# Fitting a minibinder to a SnoaL-like domain

How can a small protein hold on to a surface that is both greasy and charged? The site on this bacterial SnoaL-like domain-containing protein mixes nonpolar helical patches and a proline-bearing loop with acids and arginines. Covering the nonpolar parts releases water, but burying a charge is costly unless it finds a partner.

Target sequence: MVFQLLWTQAVVDPLGEMVARNFVDHLANRDLDRTTALLSAKVNFDGKVVEGEEARSAFLQRTFAAHPASIRFSRVTVMTGPQAVARFGRPPARLGTLNLDRALVVLARRKIGGLVLVLEEEDRIPGRWRVVALTD

Starting binder, 76 residues: MEDEKFEEIKRALRSLVEKVSKESKGKSKEEKEEIILKLVESVLDVLDIVDLSPDDAEKLLSDFLSKIEEIFEEDQ

This is the structural model for those sequences.
């Protein structure tokens, strides 16, 4: 019983983790098309909500242009939303409404600073994990 | 493709099918058909996301479709 309860509360969805790690890899490689493909239709970029494929791609393209040095992440940690809240508290209000009970939270560390991602199953379609919020 | 990546994807897809199968118990035939369509859509989405050879993608899709038939036909 106790081991099952701990496992249930700590279990990161394997497909969600795979999508999260692929997104981080694509971002690090500055792969615009593959990174954009893993964004939700409506994404909160550090308080700015961007909607539509062209707008999301354009936002990433401007972001890559503003950071011409390659992005390297030394450590990527994937947590459930409840795990992340327990460890770090609730996210900033500028990220808007998040369904943390069903979400994954990713901390991707850089040499200086880091990146926080939130992923959810888009349209509540099982297995359709997408990045809904991104902040550094 | 690395054998560990292939097996990881396979396990993730099987976990998805099992989760959806559990959630579909007791639903009508029409509801189950809609669930299956969404599940197929999700798997095709996953296969598009991962960088697989055509042979590996075909193997994973075949395994998935077999699992769908096995699980959902038992409810008929």

Nothing here is measured: all structures and outcomes are predictions. Each step makes substitutions in the template, the best binder so far, and is compared with it.

## Step 1: I9→E, D45→E and V46→G

What happens when the binder's I9 becomes an acid, D45 lengthens and V46 loses its side chain? The modelled interface deteriorates, and the template stays. Originally, these residues meet the target's M18, R130 and L15, respectively. The variant has no reliable pose, so lost nonpolar packing is only a plausible cause.

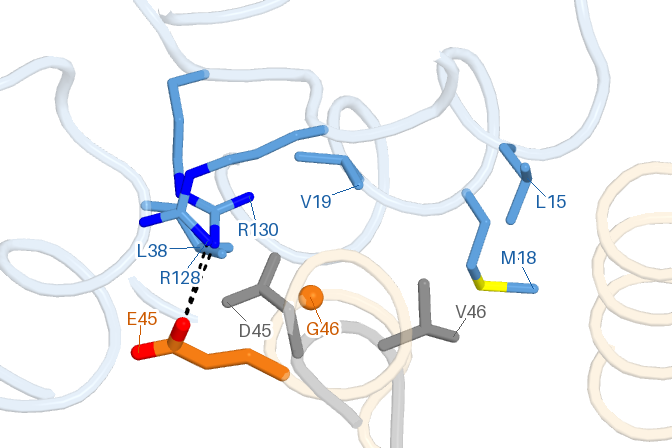
V46→G and D45→E near the target's L15, M18 and R130, with old side chains gray, new ones orange and target residues blue. In every panel, a dashed line is a polar contact in that particular model; some don't hold up in repeat predictions, and the text doesn't count them.

## Step 2: S42→K and I49→L

How do a lysine and an isomer swap fare on the binder's second helix? The result is far inferior by the score and is dropped. In the template, S42 hydrogen-bonds to the backbone of target P126, and I49 rests against target L38. No dependable placement emerges; repulsion from target arginines or leucine's different branching could be responsible.

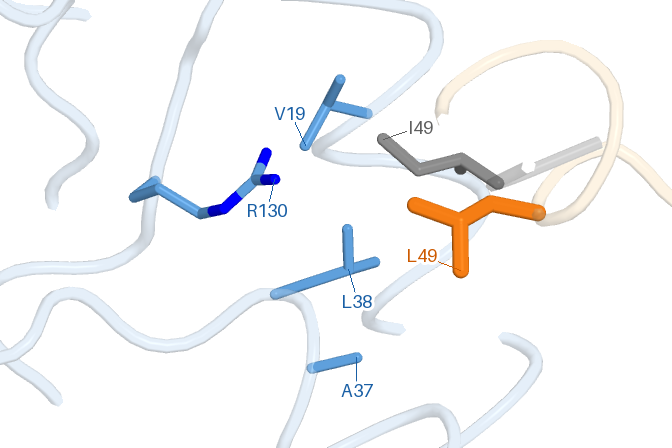
I49→L beside the target's V19, A37 and L38.

## Step 3: K19→S, E41→Q and S42→A

What follows from removing two charges and a hydroxyl? This variant is inferior by the score and is not kept. Binder K19 normally forms salt bridges with target D13 and E121, while E41 only grazes target R128. The new pose is uncertain, but serine cannot supply that charge, nor alanine the side-chain hydrogen bond of S42.

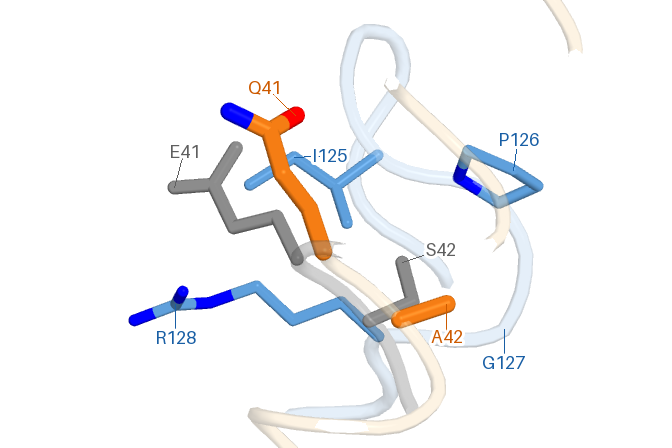
S42→A and E41→Q by the target's loop from I125 to R128.

## Step 4: E41→I and I49→A

Does it help to add nonpolar bulk at binder position 41 and remove it at 49? The modelled interface deteriorates sharply, leaving the template unchanged. The binder cannot be placed with confidence. Since E41 contributes little contact, shrinking the side chain that covers target L38 is the likelier cause.

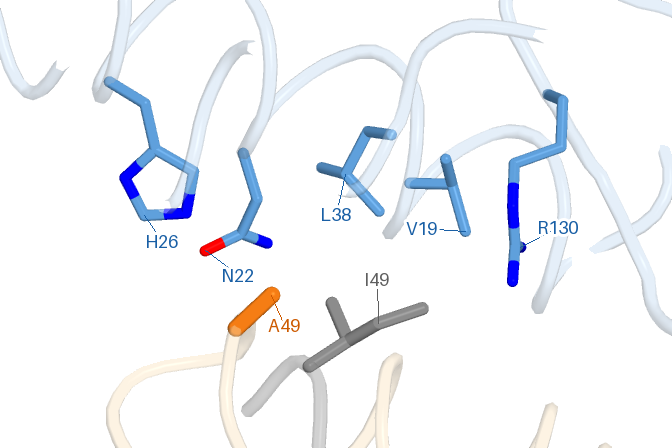
I49→A with the target's V19, N22 and L38.

## Step 5: D45→T and I49→R

What if the binder's second helix loses an acid and gains a base? By the score, this is far inferior, and it is discarded. The template pairs D45 with target R130 and I49 with target L38. No trustworthy pose results, though a shift toward positive charge probably suits this arginine-bearing surface poorly.

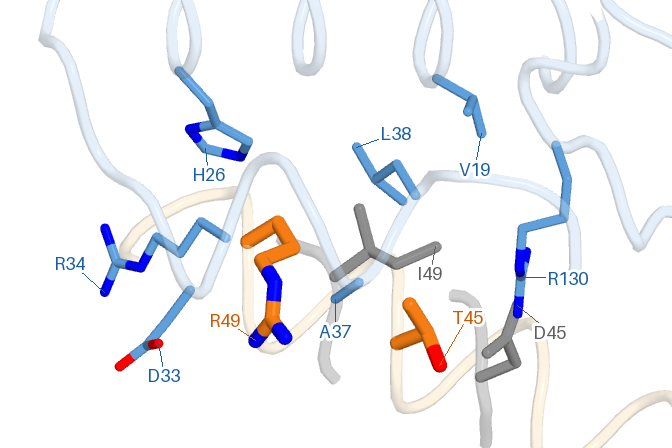
I49→R and D45→T near the target's R34, L38 and R130.

## Step 6: K19→R

Does the choice of base matter at binder position 19? The modelled interface improves, and R19 enters the template. Arginine makes the same salt bridges as lysine, to target D13 and E121. Because the substitution comes alone, it earns the credit; its broad guanidinium group may span the two acids more comfortably.

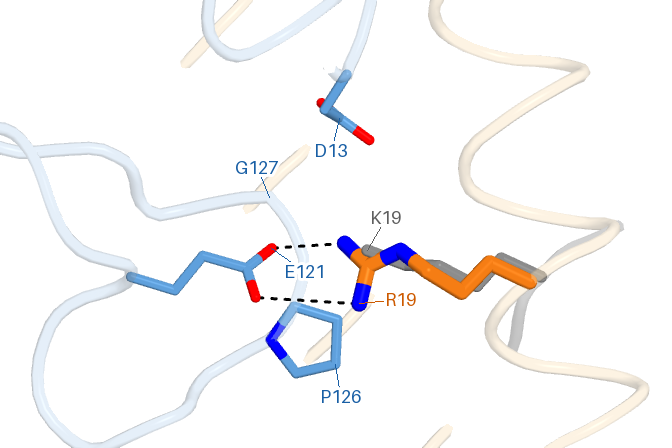
K19→R with the target's D13 and E121.

## Step 7: L16→H, R19→N and D48→W

How does the binder respond to two new rings and an amide? It is far inferior by the score, so the template stands. Binder H16 keeps leucine's packing on target L15, P126 and G127 and adds a hydrogen bond to the P126 backbone, but V20 and S42 lose their hold on that loop. W48, replacing a residue with no steady contact, merely brushes target R34 and A37. N19 gives up the salt bridges, a loss that new packing elsewhere apparently cannot offset.

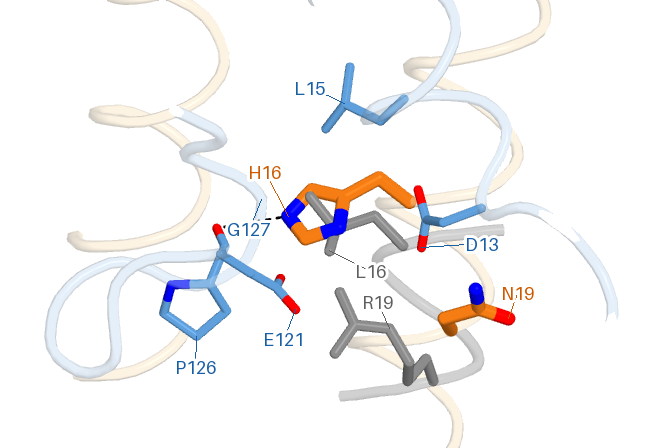
L16→H and R19→N near the target's D13, E121 and P126.

## Step 8: D45→E

What does a longer acid do on its own? The modelled interface is essentially unchanged, and the template retains D45. Binder E45 reaches target R128 as well as R130, and S42 now also touches R128. Extra contacts need not bring a gain, perhaps because a more flexible side chain costs more to fix in place.

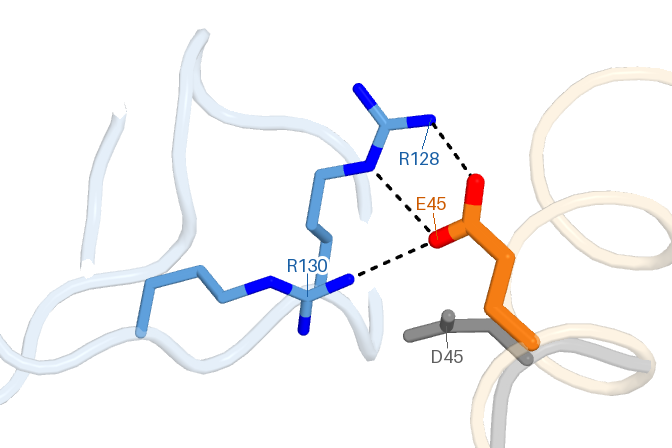
D45→E with the target's R128 and R130.

## Step 9: I9→L and D51→E

Do two conservative substitutions make a difference? The pair is superior by the score, and both are carried forward. Binder L9 still lies against target M18, and E51, in a loop, preserves the salt bridge to target R34. Binder K38 also gains contact with target P126. With the substituted residues' partners unchanged, the contacts do not reveal which one helps.

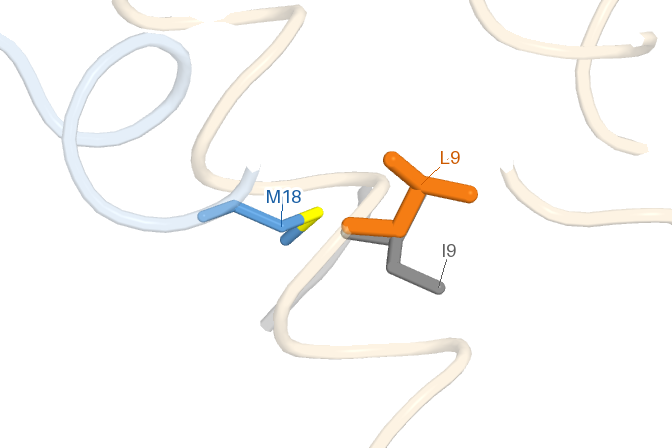
I9→L beside the target's M18.

## Step 10: S15→H and L47→I

What comes of a ring at binder position 15 and an isomer at 47? The modelled interface improves, and both join the template. H15 meets target P14, as serine does, and binder L16 regains packing on target L15. Position 47 has no steady target contact before or after. Histidine may cover the proline more fully, although an indirect effect of I47 remains possible.

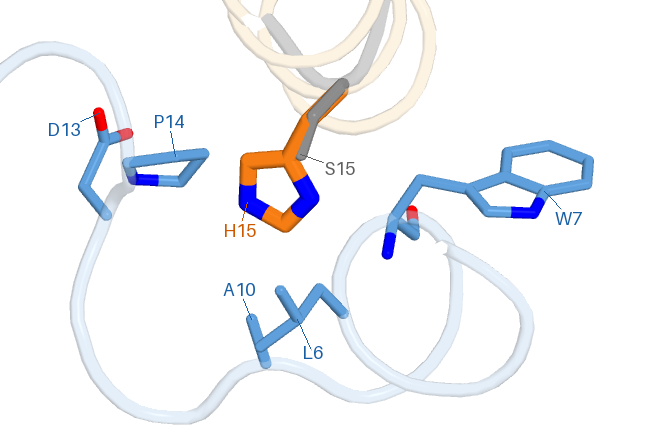
S15→H near the target's D13 and P14, with the old binder laid onto the new pose.

## Step 11: H15→L, L16→Y and V46→L

How does the site receive two leucines and a tyrosine? The modelled interface deteriorates greatly, and none is kept. The binder's new leucine at 15 hardly reaches target P14. Binder L46 only skims target L15 and M18, whereas valine packs against the former. Binder Y16 keeps its packing and hydrogen-bonds to the target's P126 backbone, while E23 loses a salt bridge to target R102. The bulkier side chains at 16 and 46 may disturb the fit.

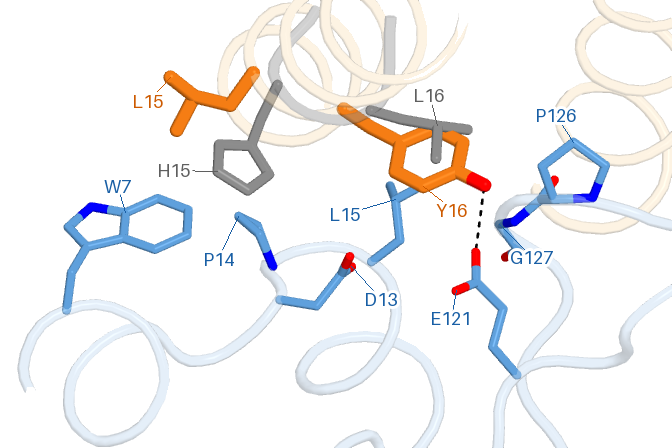
L16→Y and H15→L with the target's P14, L15 and P126.

## Step 12: D45→S and I49→V

Can binder positions 45 and 49 manage with smaller side chains? The variant is far inferior by the score and is set aside. S45 offers target R130 a hydrogen bond in place of a salt bridge. V49 still touches target L38, but binder L16 slips off target L15. The missing charge, the reduced bulk or both may explain the result.

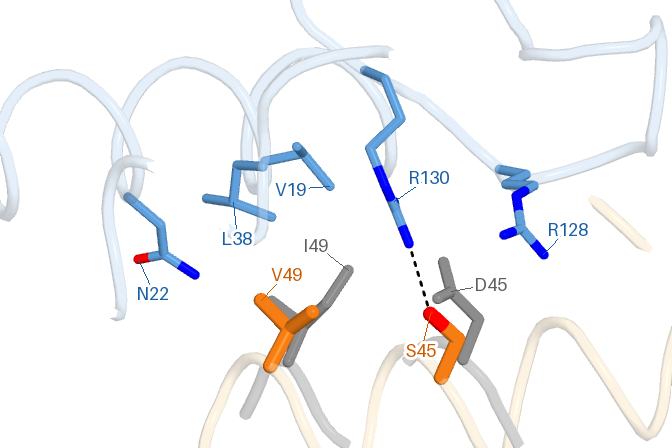
I49→V and D45→S near the target's L38 and R130.

## Step 13: E23→A, S42→I and V50→F

What happens when three binder positions become more hydrophobic? The design is superior by the score and becomes the template. I42 exchanges the hydrogen bond to target P126 for packing on G127 and R128. F50 extends valine's contact with target M18 to V19 and N22. Binder E8 gains target M18, and D48 and E51 add contacts with target R34. Broader coverage seems to outweigh the loss of E23's salt bridge to target R102 and some packing on target L15, though no substitution is isolated.

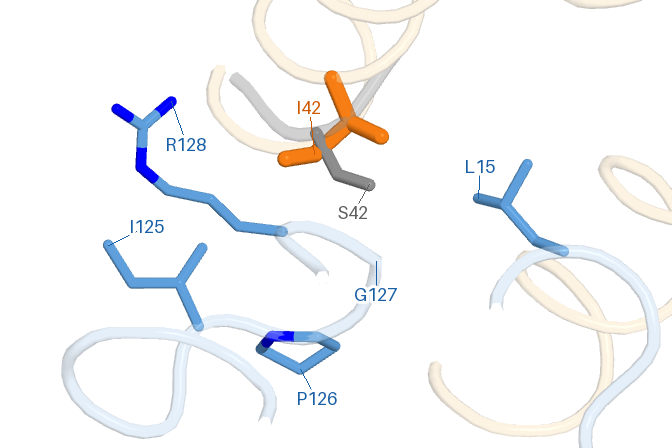
S42→I by the target's P126, G127 and R128.

## Step 14: H15→D and R19→S

How does the binder's first helix fare with a short acid and a serine? The modelled interface deteriorates markedly, so the template stays. Binder D15 scarcely meets target P14, and S19 makes no lasting contact, abandoning target D13 and E121. Binder D48 also loses its backbone hydrogen bond with target R34. As in steps 3 and 7, losing the base at 19 is a likely contributor.

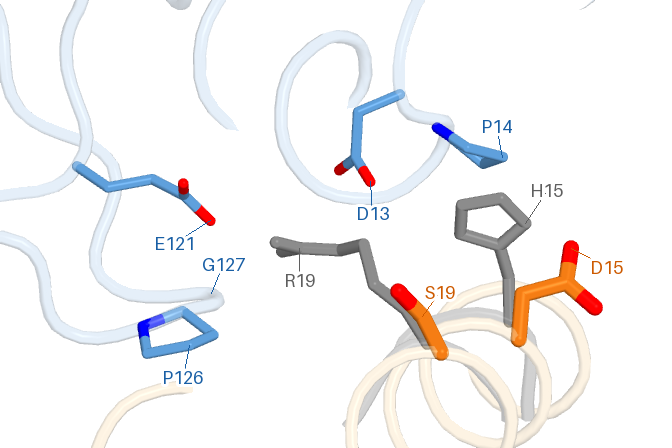
R19→S and H15→D near the target's D13, P14 and E121.

## Step 15: L13→K and D45→F

What if the binder takes a charge at 13 and an aromatic ring at 45? By the score, the outcome is far inferior, and neither is retained. In the template, L13 lightly touches target L15, while D45 pairs with target R128 and R130. The variant's pose is unresolved. Phenylalanine cannot form those salt bridges, and lysine might unsettle the binder's own packing.

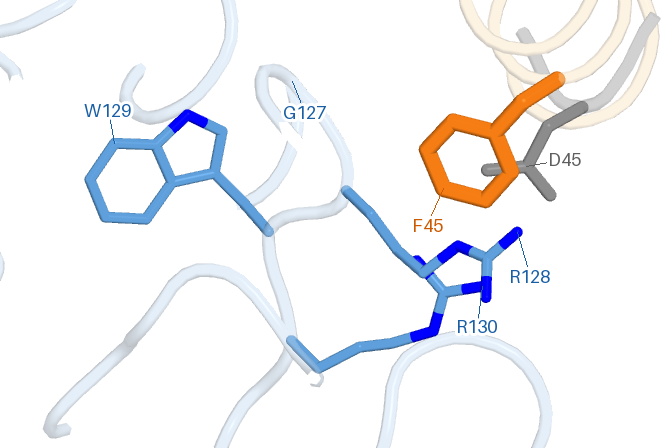
D45→F with the target's R128 and R130.

## Step 16: I42→V

How much does one carbon matter at binder position 42? The variant is about level by the score, and I42 stays. Valine keeps the packing on target G127 but no longer reaches R128, suggesting that this extra contact contributes little.

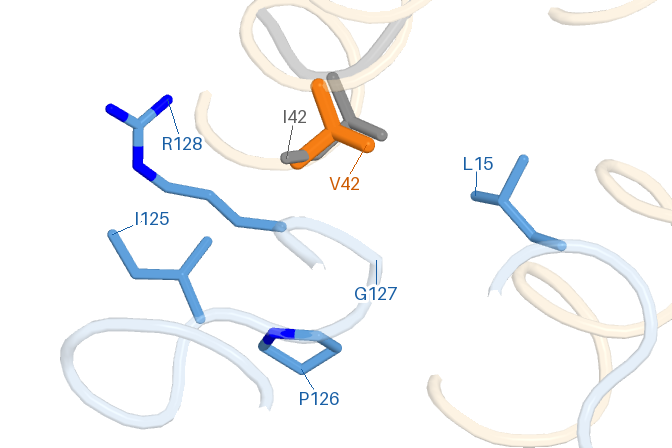
I42→V beside the target's G127 and R128.

## Step 17: I42→V and D45→E

Do these two substitutions behave differently together? The modelled interface holds about steady, and the template is unchanged. Binder V42 again packs only on target G127. E45 preserves the salt bridges to target R128 and R130, and binder E41 adds one to R128. As in step 8, further ion pairing there brings no evident benefit.

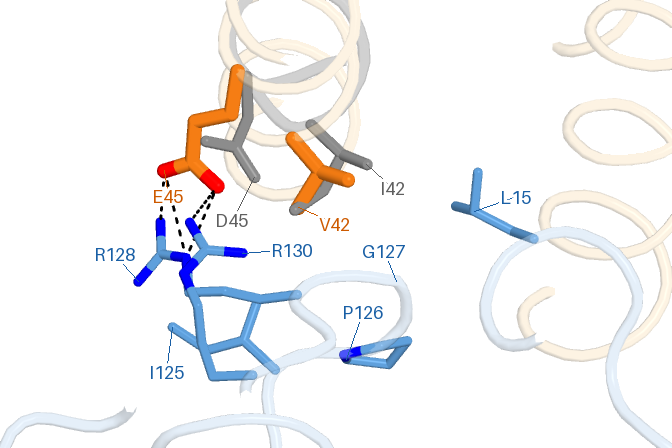
I42→V and D45→E near the target's G127, R128 and R130.

## What this target wants from a binder

The best design comes from step 13. It is far superior to the start by the score, has a confidently predicted interface, and carries I9→L, S15→H, K19→R, E23→A, S42→I, L47→I, V50→F and D51→E.

Final binder: MEDEKFEELKRALRHLVERVSKASKGKSKEEKEEIILKLVEIVLDVIDIFELSPDDAEKLLSDFLSKIEEIFEEDQ

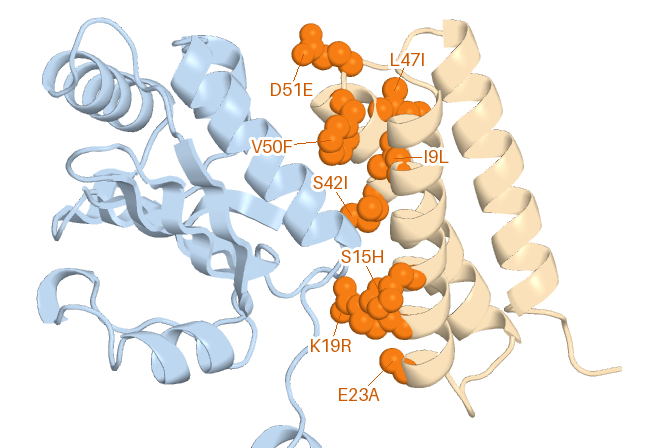
The final complex, with the target pale blue, the binder pale orange and side chains that differ from the start as orange spheres.

The predictions favor close coverage of the target's helices: binder L9 and F50 on M18, A12 and H15 on P14, V46 on L15, and I49 on L38. Against the target's loop, they favor binder L16 and V20 at P126, with isoleucine or valine at binder position 42 over G127.

They also favor matched charges. Binder position 19 calls for a base, preferably arginine, facing target D13 and E121. Position 45 takes either acid opposite target R128 and R130, while the binder's acids at 48 and 51 meet target R34.

The predictions argue against neutralizing binder positions 19 or 45, replacing I49 or V46, and putting histidine or tyrosine at 16. Each warning rests on combined substitutions, so individual blame remains uncertain.